# Fitting a minibinder to an arginine-rich site on a DUF2147 protein

The site posed a problem of mixed chemistry. Its strands and loops placed positively charged arginines beside nonpolar valine, leucine and isoleucine side chains, so a binder had to accommodate both within a small area. The target was a DUF2147 domain-containing protein from Hyphomicrobiales, and the starting design was a 64-residue helical minibinder.

Target sequence: MSRSLLAVGFASLSAASAAAADLDGTWLRDDGNARVRIAPCGDKICATNLWIGDTSTGEAAGDKLIMTLSRQPDGTFSGSAYDPKRDRTFSMTVTAKAGALVTRGCIVRRLICRDVGWSAAQ

Starting binder: QEELTEEEKQYLFDYEPTKAYKEFEKQAEELVKKLEKSGKKYTREELKKEVIKLFRKFKKELKQ

Structure prediction before any mutation:
């Protein structure tokens, strides 16, 4: 009886899945006011608010950004983020290093931007 | 004057947008297109300055 060769099929990972591997986790915003879960959501990457301390600006737990990001040659991630609560799309750049992220969201042809720092959280 | 304050960034990025904020973004895009067609070369920093001026005008009018 000859032994059958087992075919090991590789499931192709999408570009969103590859970016999600580096960004996946729970993150604390540098102002201490938000904990956010970044994880795959279909072919995209979702950032979901787990907790918001001061909600007076309208931020809330459960709020979600839906991101389409691609890894760039320099190792950063770039693309867009859609905020369904506000019906707004930003350009988005994420720089990741061990235990930290910097996110840059921009509007108006990338003329107006904000950078936010994040640290890995439990 | 050249940079947005943290309060101004909160208005643009964190608050739930009003109809006025969506109108600002529309007018800002139109302003940049107009300046690009003017025949005068603007740097990106000059365009940013003009957009910030427009935002501050909008913000002043929103505070009733």
């Amino acid at each position: 009886m000859s032994r059958s060769l087992l075919a090991v099929g590789f499931a192709s990972l999408s570009a969103a899945s590859a970016a999600a591997a580096d960004l996946d986790g729970t993150w604390l915003r540098d102002d201490g006011n938000a904990r956010v879960r970044i994880a795959p959501c279909g072919d995209k990457i979702c950032a979901t608010n787990l907790w918001i301390g001061d909600t007076s600006t309208g931020e809330a737990a459960g709020d979600k950004l839906i991101m389409t990001l691609s890894r760039q040659p320099d190792g950063t991630f770039s693309g867009s983020a859609y905020d369904p609560k506000r019906d707004r799309t930003f350009s988005m750049t994420v720089t990741a290093k061990a235990g930290a992220l910097v996110t840059r969201g921009c509007i108006v042809r990338r003329l107006i931007c904000r950078d936010v720092g994040w640290s890995a959280a439990q | 004057q050249e940079e947005l304050t943290e309060e101004e960034k909160q208005y643009l990025f964190d608050y739930e947008p009003t109809k006025a904020y969506k109108e600002f973004e529309k007018q800002a895009e139109e302003l940049v297109k107009k300046l690009e067609k003017s025949g005068k070369k603007y740097t990106r920093e000059e365009l940013k300055k003009e957009v910030i001026k427009l935002f501050r005008k909008f913000k002043k009018e929103l505070k009733q």

All structures and binding effects described here were computed predictions, and none was measured.

At the start, Phe13 on the binder's first helix lay against target Gly105, Ile107, Ile112, Cys113 and Arg114. The second and third helices covered the target stretch from Val108 to Ile112, and binder Glu36 formed a salt bridge with target Arg109. Each step made one or more swaps in the working design, the best binder up to that point.

## Step 1: Position 44

Glutamine in place of Arg44 was predicted to leave the binder about as potent as the starting design. On the third helix, arginine had hydrogen-bonded to the backbone of target Arg109 and Arg110 and rested against Leu111. The shorter, neutral glutamine only grazed Leu111, which suggested that those hydrogen bonds contributed little. The swap was not kept.

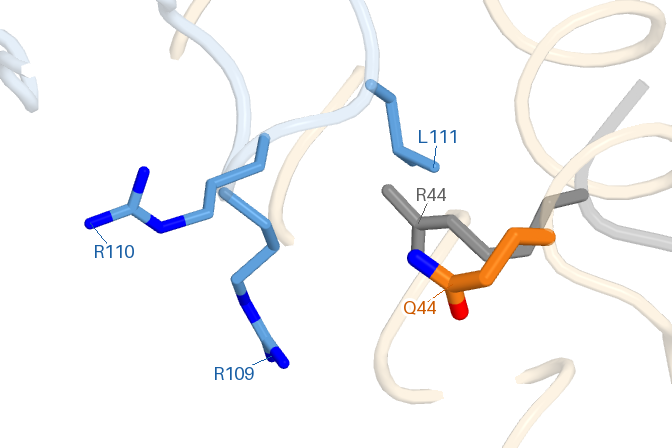
Glutamine (orange) in place of Arg44 (gray), with target Arg109, Arg110 and Leu111 in blue. Here and below, any dashes link polar atoms that lie close in one sampled model; the text goes by what most predictions agree on, which may be fewer bonds.

## Step 2: Positions 14 and 48

With glutamate in place of Asp14 and glutamine in place of Lys48, predicted binding suffered. On the first helix, the longer acid preserved both the salt bridge to target Arg114 and the proximity to negatively charged Glu59. Gln48 traded packing against target Leu111 for a hydrogen bond to its backbone, and binder Glu6 gained a salt bridge to Arg114. These contacts did not clearly explain the decline, and both swaps were dropped.

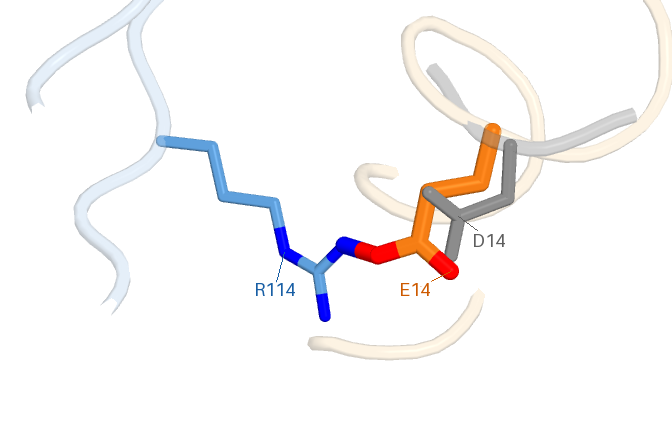
Glutamate in place of Asp14, beside target Arg114.

## Step 3: Position 14

Computed binding strength with leucine in place of Asp14 seemed higher than for the working design. Leucine gave up the salt bridge to target Arg114, settled against Thr57 and Glu59, and made a backbone hydrogen bond to Arg86. Elsewhere, binder Glu6 paired with Arg114 and Phe13 gained a backbone hydrogen bond to target Arg88, while Lys48 left target Leu111. Replacing charge repulsion near Glu59 with packing probably accounted for the gain. This variant became the working design.

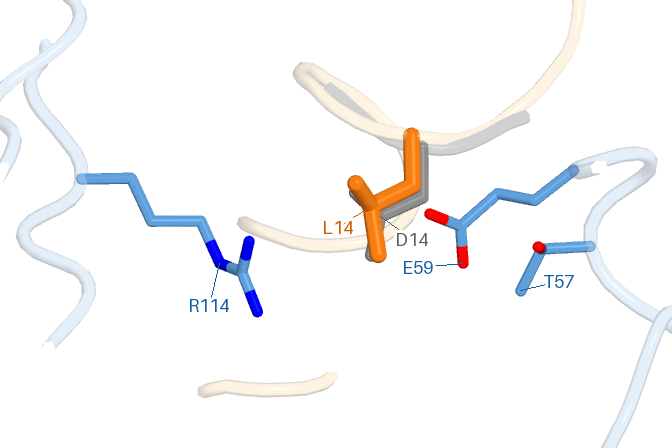
Leucine in place of Asp14, with target Thr57, Glu59 and Arg114.

## Step 4: Position 29

The modelled complex with tryptophan in place of Glu29 was likely no tighter or looser than with the working design. Glutamate on the second helix had formed a salt bridge with target Arg109, whereas the indole lay against Val108 and Arg109. Binder Val32 lost contact with Arg109, and Phe13 lost its backbone bond to target Arg88. Gains and losses apparently cancelled, and Glu29 stayed.

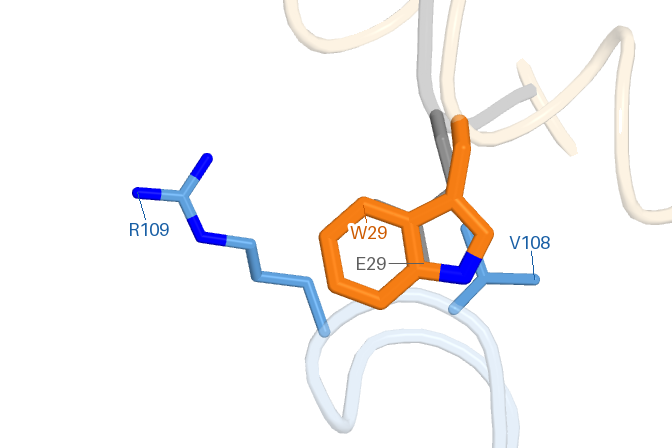
Tryptophan in place of Glu29, near target Val108 and Arg109.

## Step 5: Positions 14 and 15

Glutamate in place of Leu14, together with serine in place of Tyr15, was expected to weaken binding. Both old side chains had leaned on target Thr57, and Leu14 had also engaged Glu59 and Arg86. Glu14 only brushed Thr57 and Arg86, and Ser15, in the following loop, scarcely reached Arg86. Lost packing was a plausible cause, though the swaps could not be judged separately. Neither was retained.

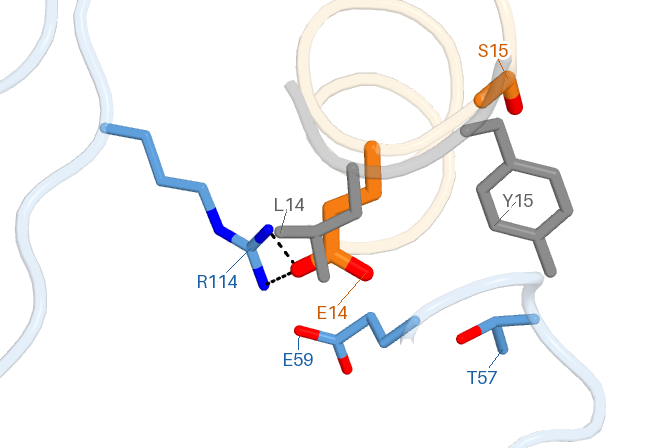
Glutamate in place of Leu14 and serine in place of Tyr15, with target Thr57, Glu59 and Arg114.

## Step 6: Positions 9 and 17

Predicted affinity with arginine in place of Lys9 and valine in place of Pro17 stood below that of the working design. Arg9 stayed against target Arg114 and added a hydrogen bond to the Cys113 backbone. In the binder's loop, valine kept proline's contact with target Arg86 but not Arg88, which also lost its bonds to binder Phe13 and Tyr21. That disruption may have outweighed new salt bridges from binder Lys22 and Glu25 to target Asp87 and Arg88. The pair was set aside.

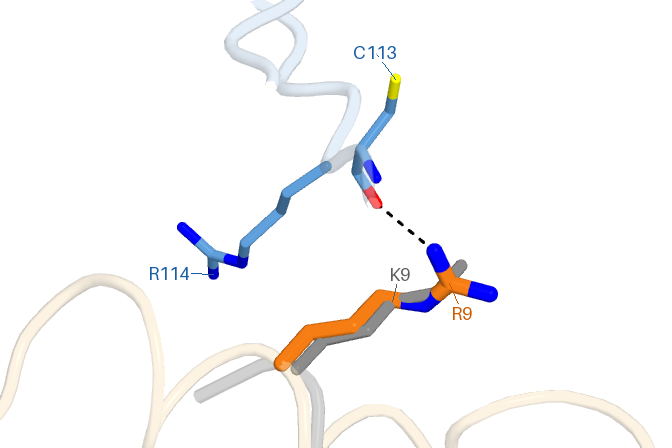
Arginine in place of Lys9, beside target Cys113 and Arg114.

## Step 7: Position 32

Aspartate in place of Val32 was predicted to render the binder far less potent. Valine on the second helix had nestled against target Arg109 and Leu111. Aspartate still touched Leu111 and formed a salt bridge with Arg109, but stripping water from a carboxylate beside a leucine probably cost more than the pairing returned. Val32 remained.

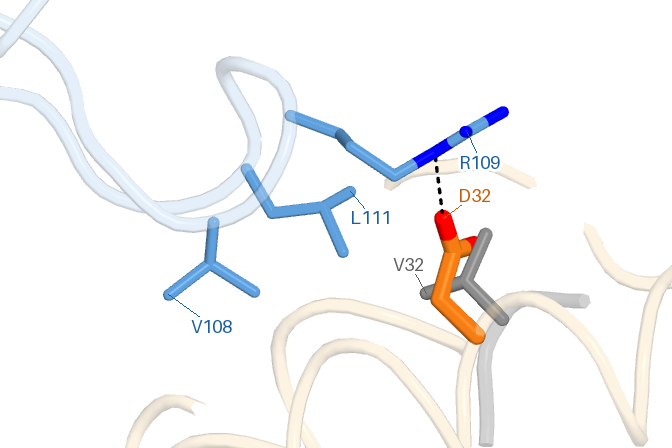
Aspartate in place of Val32, with target Val108, Arg109 and Leu111.

## Step 8: Position 12

With histidine in place of Leu12, computed binding suffered badly. Leucine on the first helix had made a backbone hydrogen bond to target Arg88, while histidine instead lay against Arg114 and hydrogen-bonded to it. Binder Glu6, Leu14 and Tyr21 lost their polar links to target Arg114, Arg86 and Arg88, respectively. The spread of these changes suggested that the helix had shifted unfavorably. The swap was discarded.

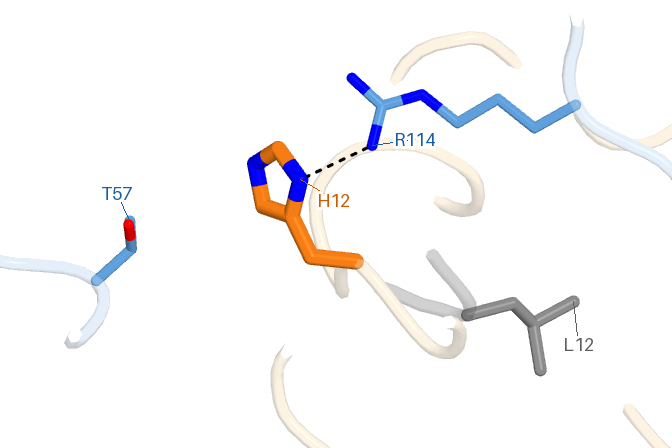
Histidine in place of Leu12, with target Thr57 and Arg114 and the old binder overlaid on the new pose.

## Step 9: Position 44

Predicted binding strength with lysine in place of Arg44 seemed level with the working design. Lysine kept the positive charge and the contact with target Leu111 but lost the hydrogen bonds to the Arg109 and Arg110 backbone. As with glutamine, those bonds appeared dispensable. Arg44 was left in place.

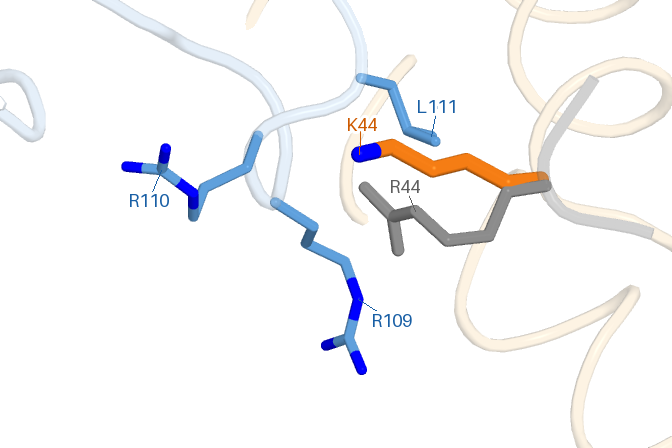
Lysine in place of Arg44, near target Arg109, Arg110 and Leu111.

## Step 10: Position 16

The modelled complex bearing proline in place of Glu16 was likely about as tight as before. This loop glutamate had only skimmed target Thr57, Lys85 and Arg86, and proline stayed similarly peripheral near Thr57 and Arg86. The position seemed to tolerate both lost charge and a stiffer backbone, but the swap was not adopted.

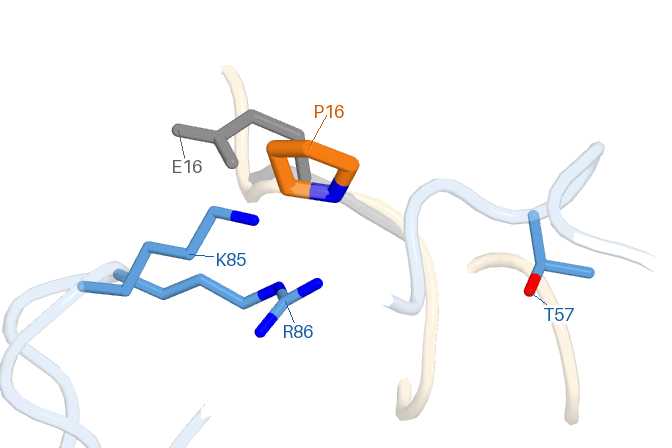
Proline in place of Glu16, with target Thr57, Lys85 and Arg86.

## Step 11: Position 14

Asparagine in place of Leu14 was expected to weaken binding. Leucine's packing against target Thr57 and Glu59 and its backbone bond to Arg86 gave way to glancing contacts with Thr57, Glu59 and Arg114. Because asparagine is also uncharged, this suggested that leucine's nonpolar bulk mattered beyond the removal of an acid. Leu14 was retained.

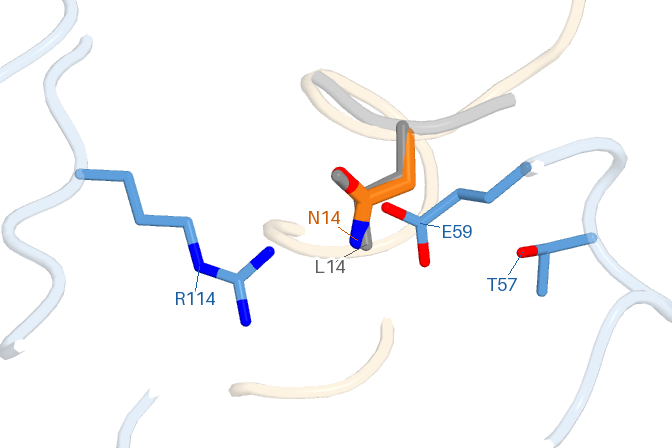
Asparagine in place of Leu14, with target Thr57, Glu59 and Arg114.

## Step 12: Positions 12 and 33

Predicted affinity with phenylalanine in place of Leu12 and serine in place of Lys33 stood above that of the working design. Phe12 kept the backbone bond to target Arg88 and reached the nonpolar side chains of Ile107, Val108 and Ile112. On the second helix, serine removed a positive charge near target Arg109 and made little contact itself.

Binder Tyr11 and Tyr15 gained backbone bonds to Arg88 as Phe13 and Tyr21 lost their bonds to it, and Phe13 now touched target Phe90. Added packing and reduced repulsion could each have helped, but neither swap was tested alone. Both entered the working design.

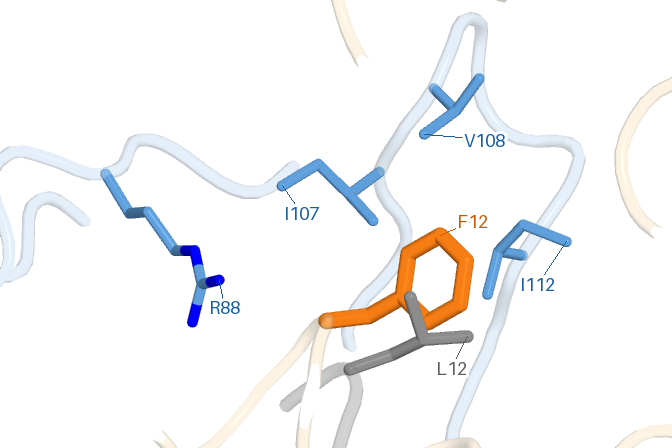
Phenylalanine in place of Leu12, with target Arg88, Ile107, Val108 and Ile112.

## Step 13: Position 15

Serine in place of Tyr15 was predicted to render the binder much less potent. Serine preserved the backbone bond to target Arg88 and added a further hydrogen bond to it. However, binder Tyr11 lost its bond to Arg88, Phe12 left target Val108, and Phe13 left target Ile112. Tyrosine may have helped hold these neighbors in position, and it stayed.

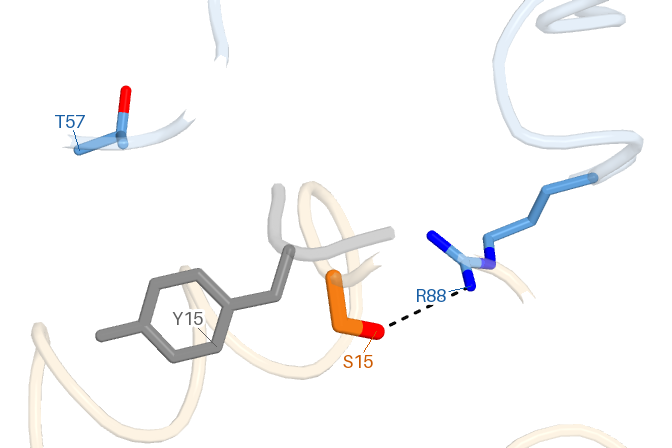
Serine in place of Tyr15, near target Thr57 and Arg88.

## Step 14: Positions 18 and 33

With lysine in place of Thr18 and glutamate in place of Ser33, modelled binding suffered severely. Neither residue at loop position 18 made lasting contact with the target, and Glu33, like serine, hardly met target Arg109 despite its opposite charge. The local contacts offered no explanation, although binder Phe12 lost target Val108 and Ile112, and Phe13 also lost Ile112. Both swaps were dropped.

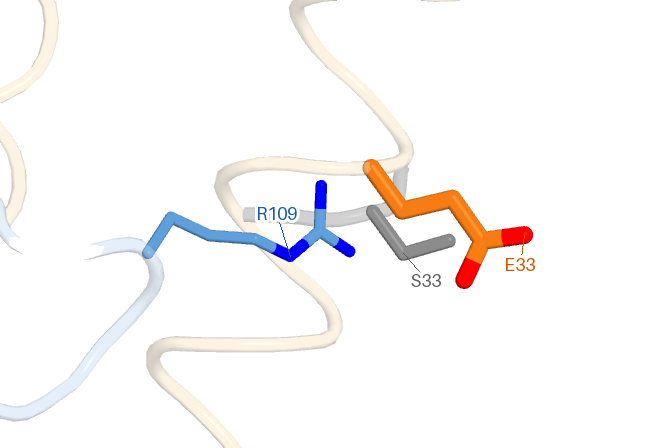
Glutamate in place of Ser33, beside target Arg109.

## Step 15: Positions 10 and 48

Computed binding strength with methionine in place of Gln10 and glutamate in place of Lys48 seemed far lower than for the working design. Methionine rested on target Arg114, which glutamine had only brushed. Lys48 had by now returned to target Leu111, and glutamate largely surrendered that contact. Binder Phe12 also slipped off target Val108. Poorer coverage of this nonpolar patch may have been responsible, and neither swap was kept.

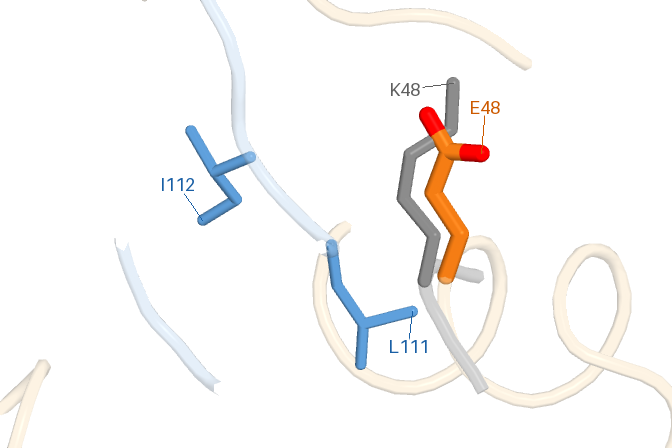
Glutamate in place of Lys48, with target Leu111 and Ile112.

## Step 16: Positions 10 and 18

The predicted complex with valine in place of Gln10 and lysine in place of Thr18 was likely much looser. Position 10 remained at the fringe of target Arg114, and position 18 still had no stable partner. Binder Tyr11 lost its bond to target Arg88, and Phe12 lost target Val108 and Ile112. Valine suits helices poorly, and Lys18 had now appeared in two steep declines, so either could have acted indirectly. The working design was unchanged.

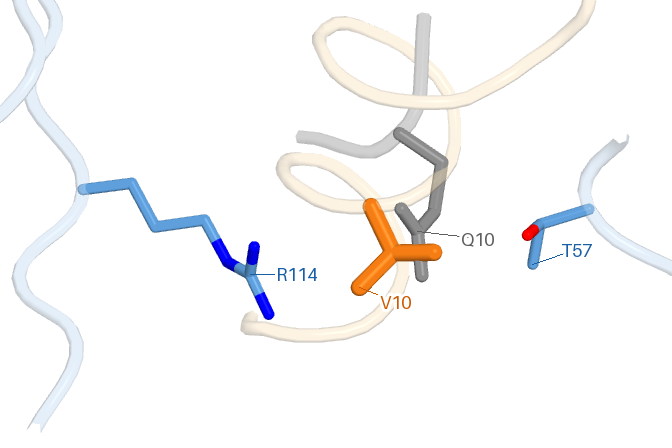
Valine in place of Gln10, near target Thr57 and Arg114.

## Step 17: Position 11

Methionine in place of Tyr11 was expected to weaken binding greatly. The backbone hydrogen bond to target Arg88 faded to a passing contact. Binder Phe12 also came away from target Val108 and Ile112, and Leu14 from target Thr57. Since methionine offers the same backbone groups, the tyrosine side chain probably helped seat this part of the first helix. Tyr11 was retained.

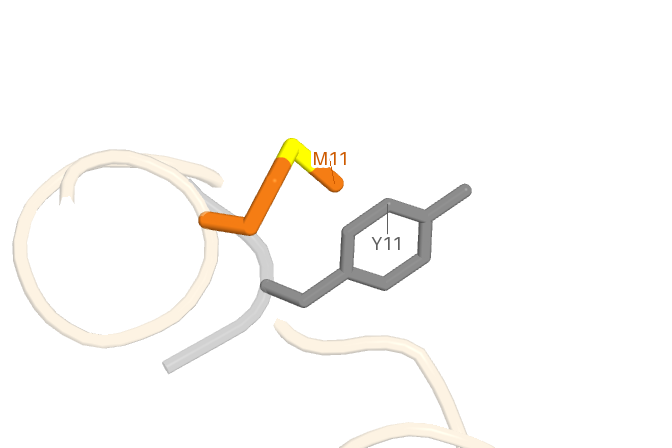
Methionine in place of Tyr11, with no target residue near enough to be drawn.

## Step 18: Positions 21 and 54

Modelled affinity with methionine in place of Tyr21 and histidine in place of Leu54 stood far below that of the working design. Before and after, position 21 on the second helix only grazed target Arg88, and position 54 on the third made no persistent target contact. Yet binder Tyr11, Phe12 and Leu14 lost target Arg88, Val108 and Thr57, respectively. A disturbance of the binder's own fold was one possible cause. The pair was discarded.

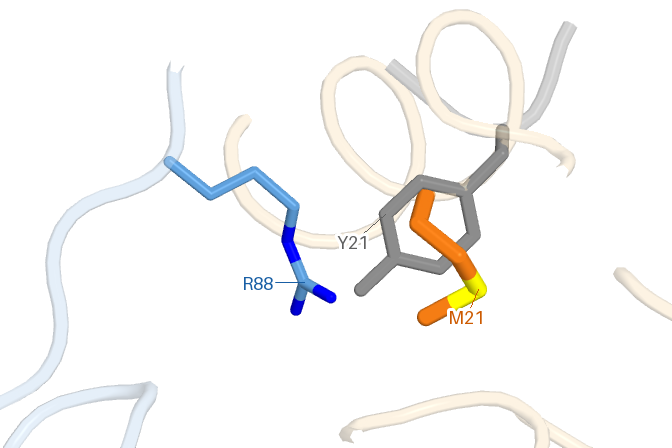
Methionine in place of Tyr21, beside target Arg88.

## Step 19: Positions 12 and 13

Leucine in place of Phe12 and tyrosine in place of Phe13 were predicted to render the binder far less potent. Leu12 kept the backbone bond to target Arg88 but lost Ile107, Val108 and Ile112. Tyr13 hydrogen-bonded to the backbone of target Gly105 and Ile112 while giving up packing against Phe90, Ile107 and Ile112. Binder Tyr11 and Tyr15 also lost their bonds to Arg88. The new polar contacts apparently could not offset the combined losses, and both phenylalanines stayed.

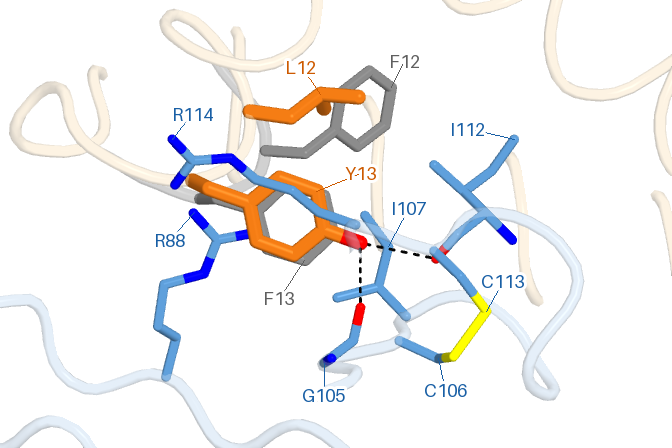
Leucine in place of Phe12 and tyrosine in place of Phe13, with target residues including Arg88, Gly105, Ile107 and Ile112.

## The final design

The best design was the one from step 12, with phenylalanine in place of Leu12, leucine in place of Asp14 and serine in place of Lys33. Its predicted binding was far better than that of the starting design, and its interface was modelled with confidence.

Final binder: QEELTEEEKQYFFLYEPTKAYKEFEKQAEELVSKLEKSGKKYTREELKKEVIKLFRKFKKELKQ

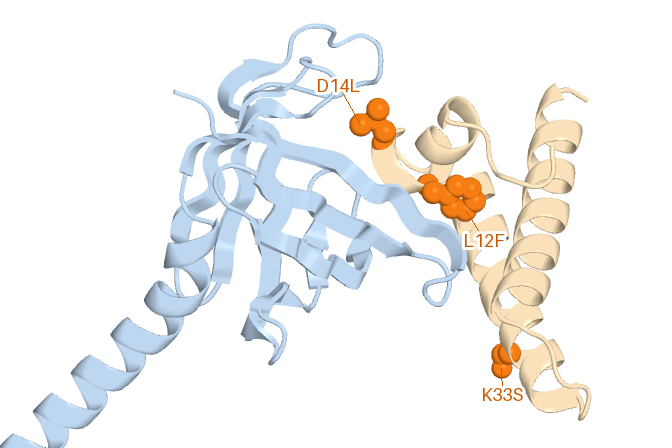
The whole final complex, with the target in pale blue, the binder in pale orange and the side chains that differ from the start as orange spheres.

## What this target wanted from a binder

The predictions favored an interface centered on binder positions 11 to 15. Phenylalanines at 12 and 13 covered the nonpolar surface around target Phe90, Ile107, Val108 and Ile112. At 14, leucine suited target Thr57 and Glu59 better than aspartate or asparagine. Tyrosines at 11 and 15 were preferred to the replacements tried, perhaps because they supported the backbone bonds to target Arg88.

The favored design also covered the target's Val108 to Ile112 stretch with nonpolar Val32, Leu47 and Val51, though only Val32 was tested. Near target Arg109 it carried acidic Glu36 and a small, neutral residue at 33. Binder positions 16, 29 and 44 tolerated the swaps tried.

The predictions argued against an acid at 14 or 32 and against histidine at 12. They also counselled care at binder positions 10, 18, 21 and 54, where paired swaps fared poorly despite little direct contact. Above all, they disfavored gaining a hydrogen bond or salt bridge at the expense of nonpolar packing.